# Fitting a minibinder to a transglycosylase SLT domain

The surface this binder covers is a largely hydrophobic stretch of helices, edged by loops that offer backbone groups for hydrogen bonding. It belongs to a transglycosylase SLT domain-containing protein from Enterobacteriaceae. The 71-residue minibinder meets it with helix 2, helix 3 and a phenylalanine-rich tail.

Target sequence: MEVSRELSIDPNYIMACIALETGKTFRTDIKNPGSSATGLIQFMDDTAKDLGTTTRQLRAMNHVEQMEYVKRYFKMQADNVGVSTEQWTLEDVYYSIFRPKTILLGPNDVVYQRSDGDYYSKNQYHDRNSDWKITKNEIAENIRINYNLGIPEAG

Starting binder: DDELIEEFKRFFRRNANSPAEERRSRPMLALFAIFAERFGGEGGRSLLRFLRSLTKAILDSDDDDFFFFFS

Predicted complex (target, then binder):
Amino acid sequence: MEVSRELSIDPNYIMACIALETGKTFRTDIKNPGSSATGLIQFMDDTAKDLGTTTRQLRAMNHVEQMEYVKRYFKMQADNVGVSTEQWTLEDVYYSIFRPKTILLGPNDVVYQRSDGDYYSKNQYHDRNSDWKITKNEIAENIRINYNLGIPEAG
Amino acid sequence: DDELIEEFKRFFRRNANSPAEERRSRPMLALFAIFAERFGGEGGRSLLRFLRSLTKAILDSDDDDFFFFFS
């Protein structure tokens, strides 16, 4: 089953996001040491449960098997957000992995700020201007940088 | 498709600086095969170009650059 054709998502977008999430290893068994995040798109325990599996089971899957769950994940989040995957930009694919409802925000909307506690501190690397606020557009910078490695730079 | 996959394997062998770097290509090749089988032709070629550029950037950086964005 063709994941990108079923979802109408550019496979370059998916590969760029997997590269970012796996530290460019593209391994199905990569686990974040600080959380339950596991695999190609760093599935969390709660997410795995919603998809009818576990992070332990996901970690044991080959690429074909785990990509089926990646497909199901994107479909589930598109339904939850109310925006079809065919409308998703590169940034939206990443937002769907990071925090799906971010797709609905404006580019300068604040996603996390210092008063959000652990949500802010765990994501502080996105706060590029160190103003204690993480905006939608700031979150997208890392995926844009990563994606641009796969295309020729204009400057 | 098989021709695109073999082309990517040749690219990786030519550009990897160590056996460890060449072995790192296996997970990416597995994903490429999943997508390329369904696209074929122009779609598969576009993904190949994307992954070759990405791979070259990865292989040309030192190990510290590898973790700059992704750890």
């Amino acid at each position: 089953m063709e994941v990108s054709r079923e979802l109408s998502i550019d496979p370059n977008y998916i590969m760029a996001c997997i590269a970012l999430e796996t530290g460019k290893t593209f391994r199905t068994d990569i686990k974040n040491p600080g959380s339950s995040a596991t695999g190609l798109i760093q599935f969390m325990d709660d997410t795995a449960k919603d998809l009818g599996t576990t992070t332990r089971q996901l970690r044991a899957m080959n690429h074909v098997e785990q990509m089926e769950y990646v497909k199901r994940y994107f479909k589930m989040q598109a339904d939850n957000v109310g925006v079809s995957t065919e409308q998703w930009t590169l940034e939206d694919v990443y937002y769907s992995i990071f925090r799906p409802k971010t797709i609905l925000l404006g580019p300068n909307d604040v996603v996390y700020q210092r008063s959000d506690g652990d949500y802010y501190s765990k994501n502080q690397y996105h706060d590029r201007n160190s103003d204690w606020k993480i905006t939608k557009n700031e979150i997208a910078e890392n995926i844009r940088i990563n994606y641009n490695l796969g295309i020729p730079e204009a400057g | 498709d098989d021709e695109l996959i073999e082309e990517f394997k040749r690219f990786f062998r030519r550009n990897a600086n160590s056996p460890a770097e060449e072995r790192r290509s296996r997970p990416m090749l597995a994903l490429f095969a999943i997508f390329a089988e369904r696209f074929g032709g122009e779609g598969g070629r576009s993904l190949l170009r994307f992954l070759r550029s990405l791979t070259k950037a990865i292989l040309d950086s030192d190990d510290d650059d590898f973790f700059f964005f992704f750890s």

Every structure and outcome here is computed, and none is measured. Each step makes one or more swaps in the template, meaning the best binder so far.

## The two contact helices

Binder P27 touches target F26 and R27, L31 nestles among target M15, I18, F26, L40, H63 and M67, and L54 meets target L149. What do P27A, L31A and L54F do together?

They are predicted to be very harmful, and no reliable binding pose emerges. Shrinking L31 plausibly leaves a cavity, but no single swap can be blamed.

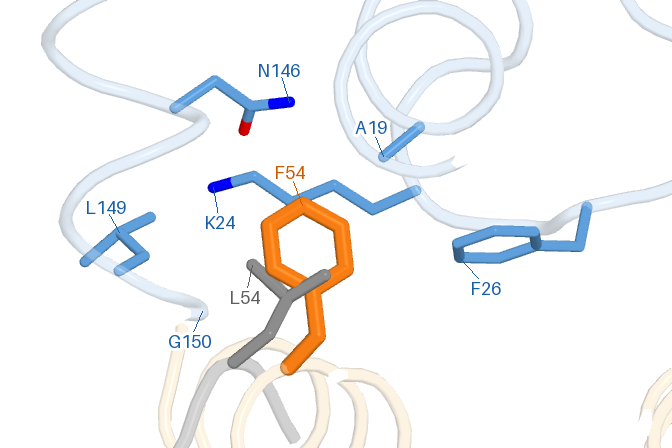
L54F near target A19, K24 and L149, with the old side chain gray, the new one orange and target residues blue. Dashes in these pictures mark polar contacts in a single prediction; only those that persist from model to model count as bonds in the text.

Binder F35 contacts target S4, P11, I14, M15 and M67, S53 touches target G150, and S71 has no steady partner. How do F35M, S53N and S71N fare?

The trio is computed to be favorable and enters the template. M35 keeps target P11, I14 and M67, N53 hydrogen-bonds to the backbone of target G150, and the N71 backbone bonds to target N32. The new bonds may outweigh the lost packing, though credit cannot be divided.

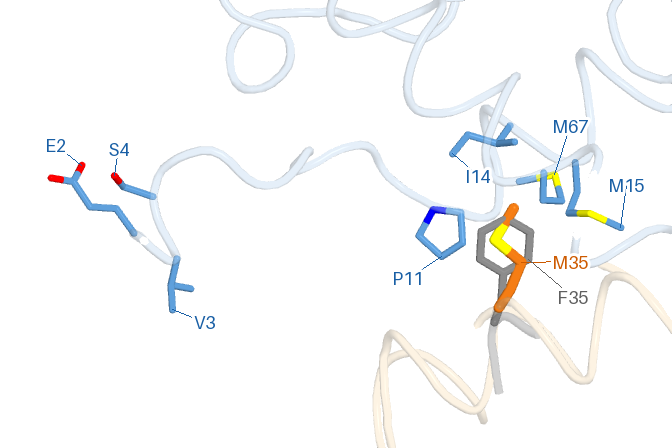
F35M among target P11, I14, M15 and M67.

On helix 3, L54 leans against target L149. What follows from L54N?

This swap is predicted to be very harmful, so leucine stays. The binder has no dependable placement, suggesting that a small amide cannot replace hydrophobic packing here.

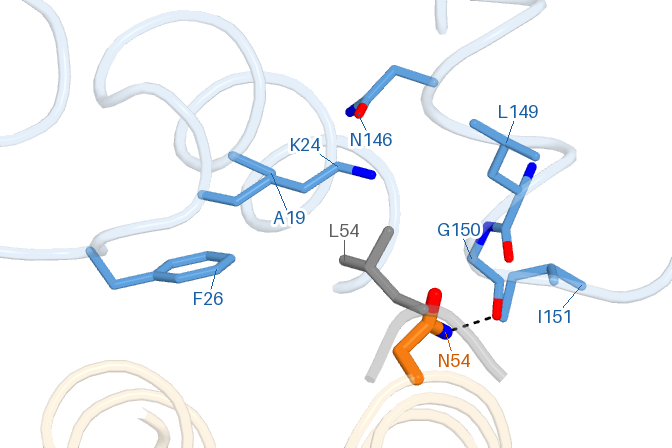
L54N near target A19, N146 and L149.

On helix 2, L31 fills the pocket that includes target M15, I18, F26 and L40. What does L31Q do?

It is computed to be strongly unfavorable and is dropped. No convincing pose appears, probably because burying an amide among greasy side chains costs its hydrogen bonds to water.

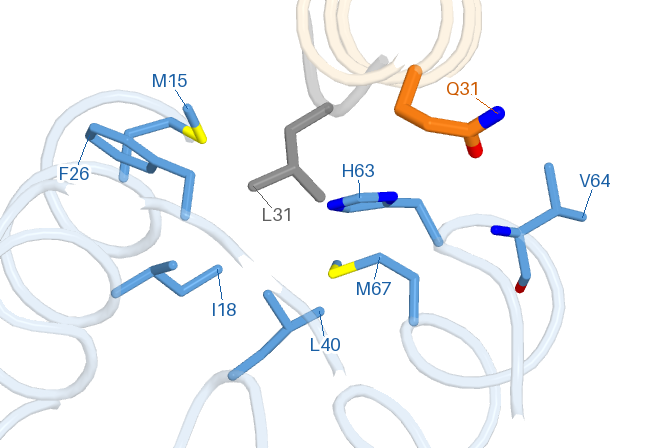
L31Q, laid onto the earlier pose, among target M15, I18, F26 and L40.

Binder P27 rests on target F26 and R27, I58 touches target K24, and F66 grazes target K24 and L149. What comes of P27L, I58D and F66D?

The set is predicted to be very harmful, and the template stands. The pose is too uncertain to show why, though two more acids around an already acidic tail may be costly.

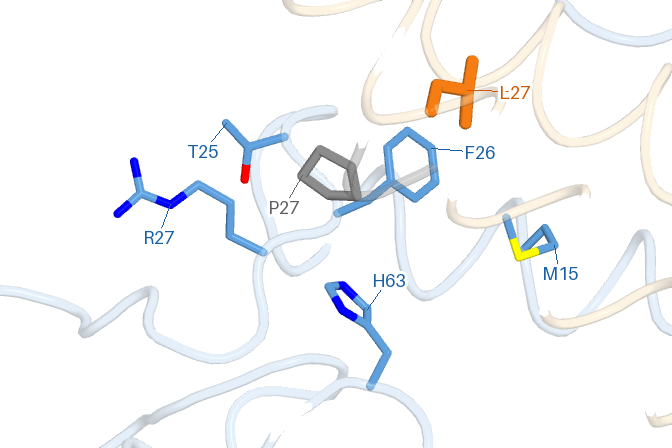
P27L, laid onto the earlier pose, beside target F26 and R27.

## Along helix 2

Binder F39 now touches only target P11. What is the effect of F39Y?

Tyrosine is predicted to be helpful and is carried forward. It keeps target P11, adds target L7 and I9, and hydrogen-bonds to the I9 backbone. The hydroxyl seems to supply a polar anchor while the ring continues to pack.

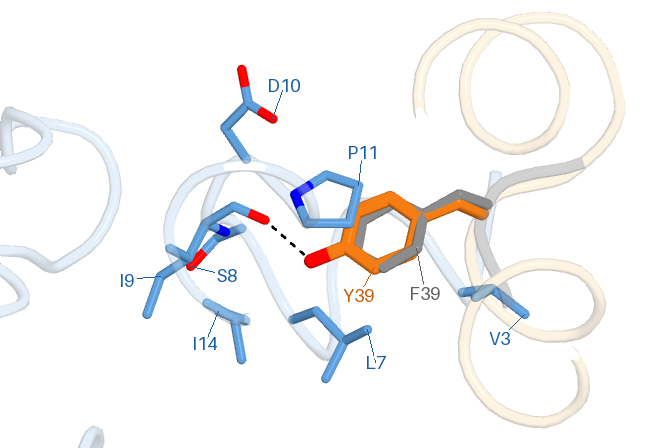
F39Y beside target L7, I9 and P11.

With Y39 bonded to target I9 and L31 in its hydrophobic pocket, how do L31I and Y39R fare?

The pair is computed to be strongly unfavorable and is discarded. I31 misses target L40 and M67, R39 finds no lasting partner, and binder L47 loses target N12 and M15. New tail contacts apparently cannot compensate, and either swap could be responsible.

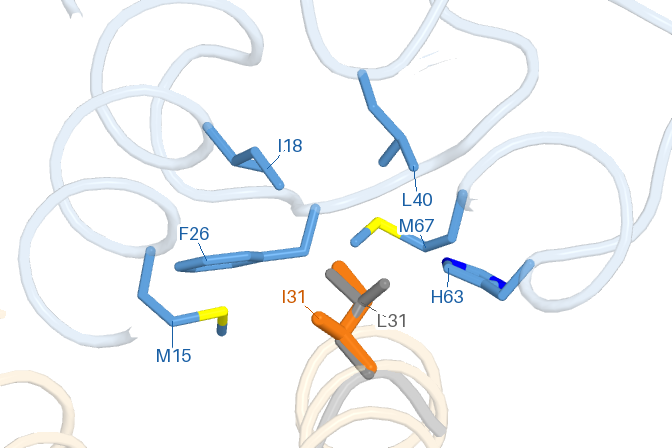
L31I among target M15, I18, L40 and M67.

Binder P27 still lies against target F26 and R27. What happens with P27M alone?

Methionine is predicted to be very harmful, so proline remains. M27 touches target H63 instead, while binder A30 loses that residue and L31 loses target I18 and L40. The longer side chain probably unseats helix 2.

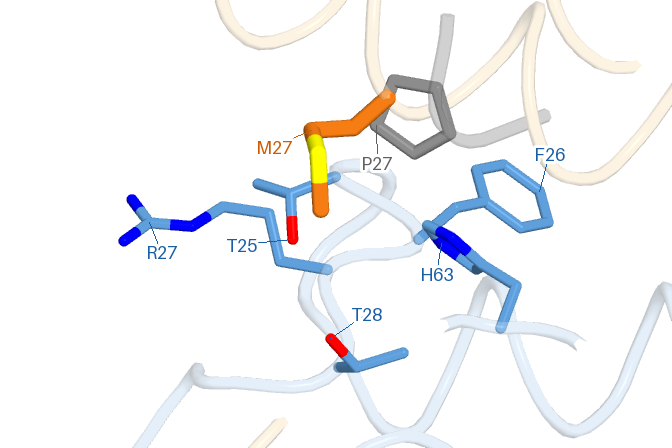
P27M near target F26, R27 and H63.

## Around the target loop from K24 to R27

Binder L54 contacts target L149, while N71 has no steady contact in the current template. What do L54Y and N71H bring?

Together they are computed to be favorable, and both are kept. Y54 packs against target A19, K24, N146, L149 and G150, with a hydrogen bond to N146 and a backbone-to-backbone bond with L149. H71 has no steady partner in this pose, so tyrosine is the likelier contributor, although the step does not isolate it.

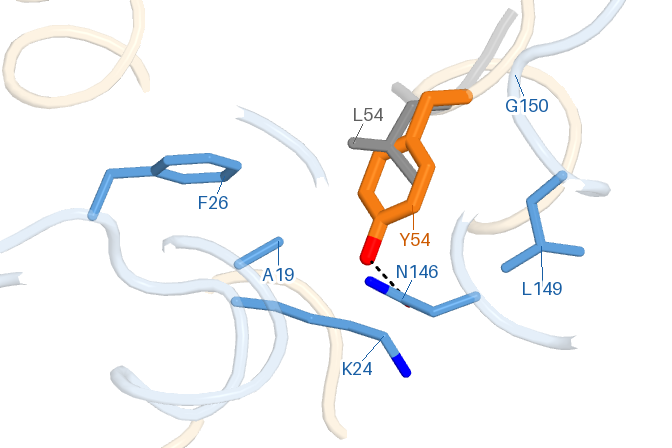
L54Y among target A19, K24, N146 and L149.

Returning to binder P27, on target F26 and R27, what does P27N do?

Asparagine is predicted to be helpful and joins the template. It hydrogen-bonds to the backbone of target T25 and touches target F26 and H63. Binder R24 also gains target F26, and I34 regains target M67. A short polar side chain seems to grip this loop without the disruption seen with methionine.

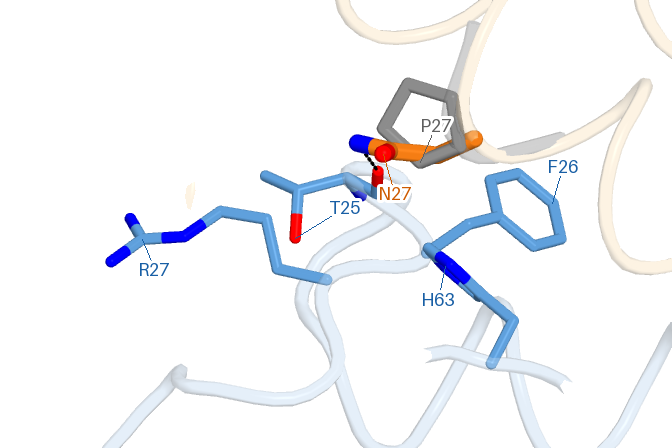
P27N beside target T25, F26 and H63.

## The tail and the flanking helix positions

Binder R24, A30 and F70 touch target F26, H63 and N32, respectively. How do R24Y, A30Y and F70Y fare?

They are computed to be unfavorable and are left behind. Y24 and Y30 keep the same partners, while Y70 has no steady one. The added bulk apparently buys no new packing.

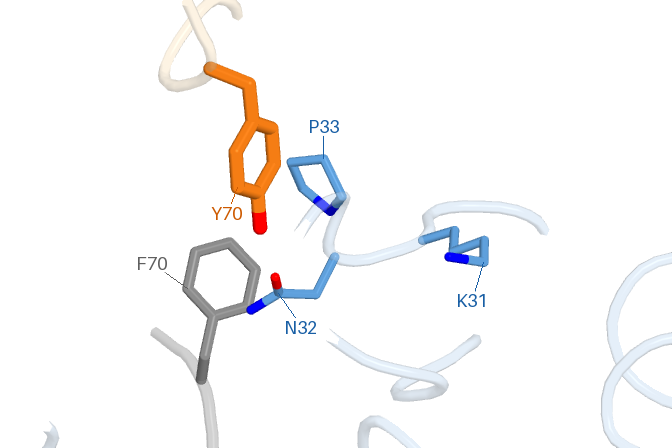
F70Y near target K31, N32 and P33, with the old binder laid onto the new pose.

In the tail, F70 rests against target N32. What does F70P change?

It is predicted to be harmless but no improvement, so the template keeps F70. P70 touches target E21 and its backbone bonds to target Y125, suggesting that the tail can trade one resting place for another.

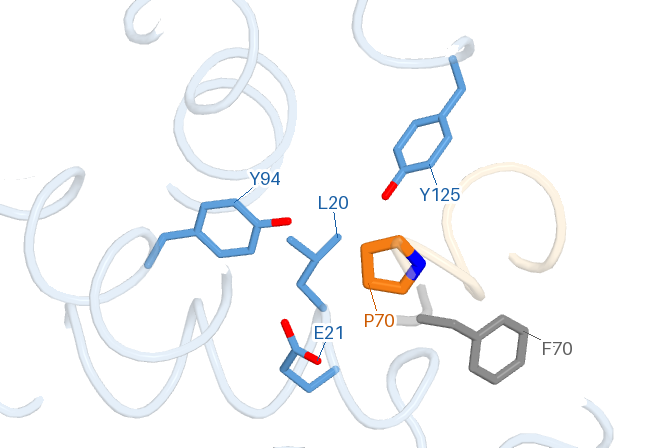
F70P near target E21 and Y125, with the old binder laid onto the new pose.

Binder F66 only brushes target G23 and K24. What about F66S?

This swap is computed to be about neutral and is not adopted. S66 makes no lasting contact, so the ring probably contributes little.

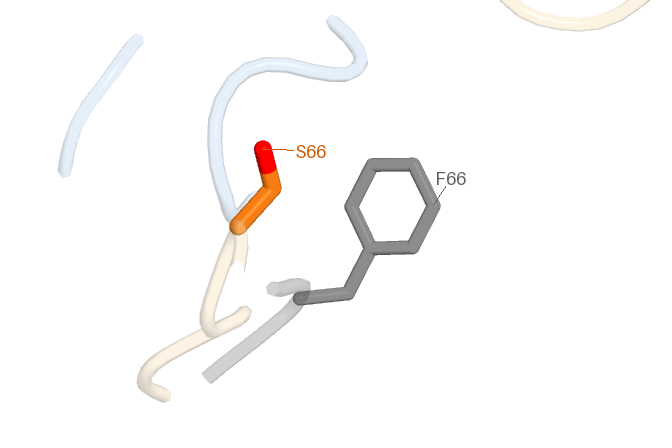
F66S, with the old binder laid onto the new pose and no target residue near enough to draw.

On helix 3, L47 covers target P11, N12 and M15, while the tail's F70 meets target N32. What results from L47T with F70P?

The pair is predicted to be harmful and is set aside. T47 hydrogen-bonds to target N12 but gives up leucine's packing, P70 touches target E21, and binder M35 loses target M67. Since F70P alone is neutral, L47T is the likely cause: a new hydrogen bond need not repay lost hydrophobic contact.

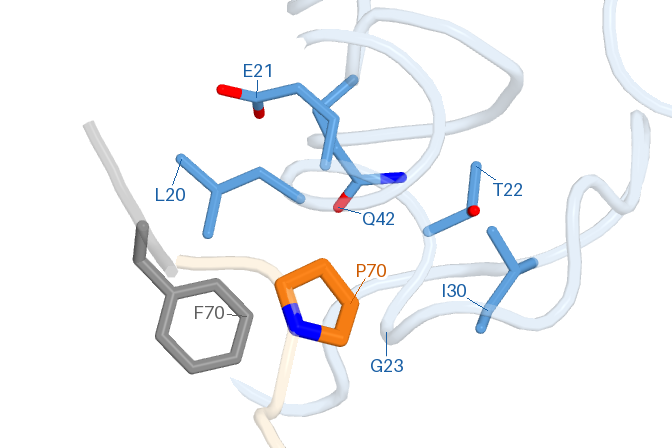
F70P near target L20, E21 and G23, with the old binder laid onto the new pose.

Binder A30 touches target H63, R38 sits near the likewise positive target K71, and S46 hydrogen-bonds to target N12. What do A30S, R38M and S46A do?

The combination is predicted to be harmless, with no clear gain, and the template is unchanged. S30 keeps target H63, M38 packs against target K71, and A46 only skims target N12. Relief of charge repulsion may offset the lost bond, or each may matter little.

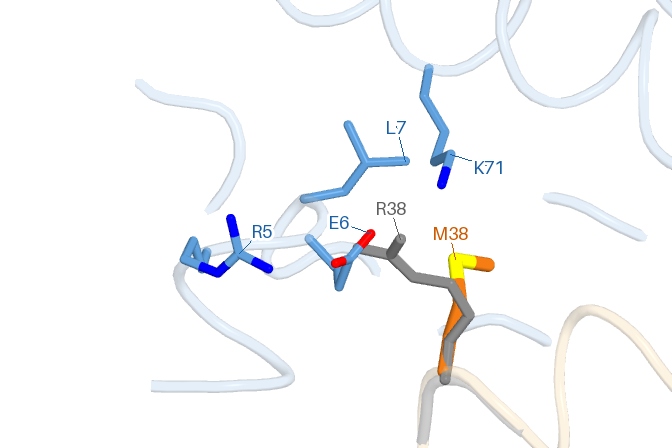
R38M near target E6, L7 and K71.

On helix 2, I34 lies across target H63, V64 and M67. What is the effect of I34V?

Valine is computed to be about neutral, and isoleucine stays. V34 loses target H63 but retains target V64 and M67, which appears to be enough.

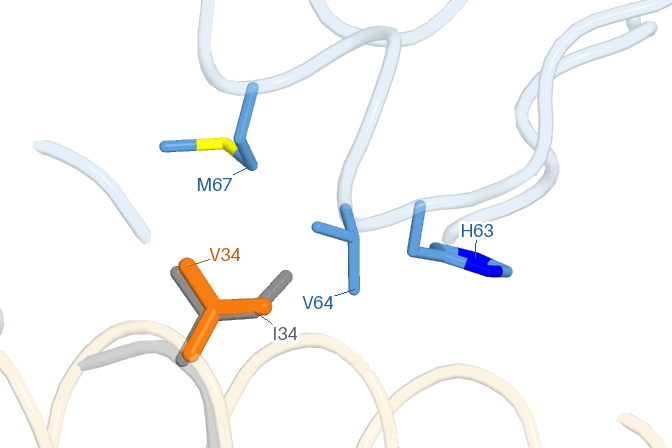
I34V against target H63, V64 and M67.

## What this surface asks of a binder

The best design carries P27N, F35M, F39Y, S53N, L54Y and S71H. It is computed to be far more favorable than the start, with a confidently predicted interface.

Final binder: DDELIEEFKRFFRRNANSPAEERRSRNMLALFAIMAERYGGEGGRSLLRFLRNYTKAILDSDDDDFFFFFH

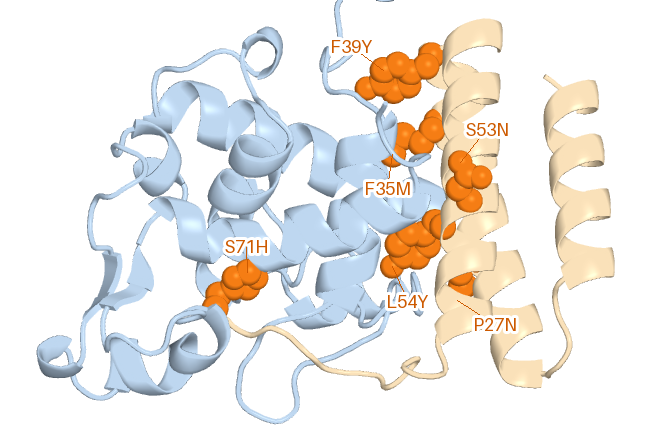
The final complex, with the target pale blue, the binder pale orange and side chains that differ from the start as orange spheres.

The predictions favor a hydrophobic center: leucine at binder position 31 in the pocket around target M15, I18 and F26, and leucine at 47 over target P11 and M15. Isoleucine or valine serves at 34, and methionine is accommodated at 35.

Around that center, they favor side chains that both pack and hydrogen-bond. Asparagine at 27 and tyrosine at 39, which reach the backbone of target T25 and I9, each help on their own. Asparagine at 53 and tyrosine at 54, which reach target G150 and N146, are supported only in combination with other swaps. Tail positions 66 and 70 look more forgiving.

The predictions argue against a polar side chain at 31, a small polar one at 54 or probably 47, and a long one such as methionine at 27. On this target, a hydrogen bond appears most useful when the hydrophobic packing around it is preserved.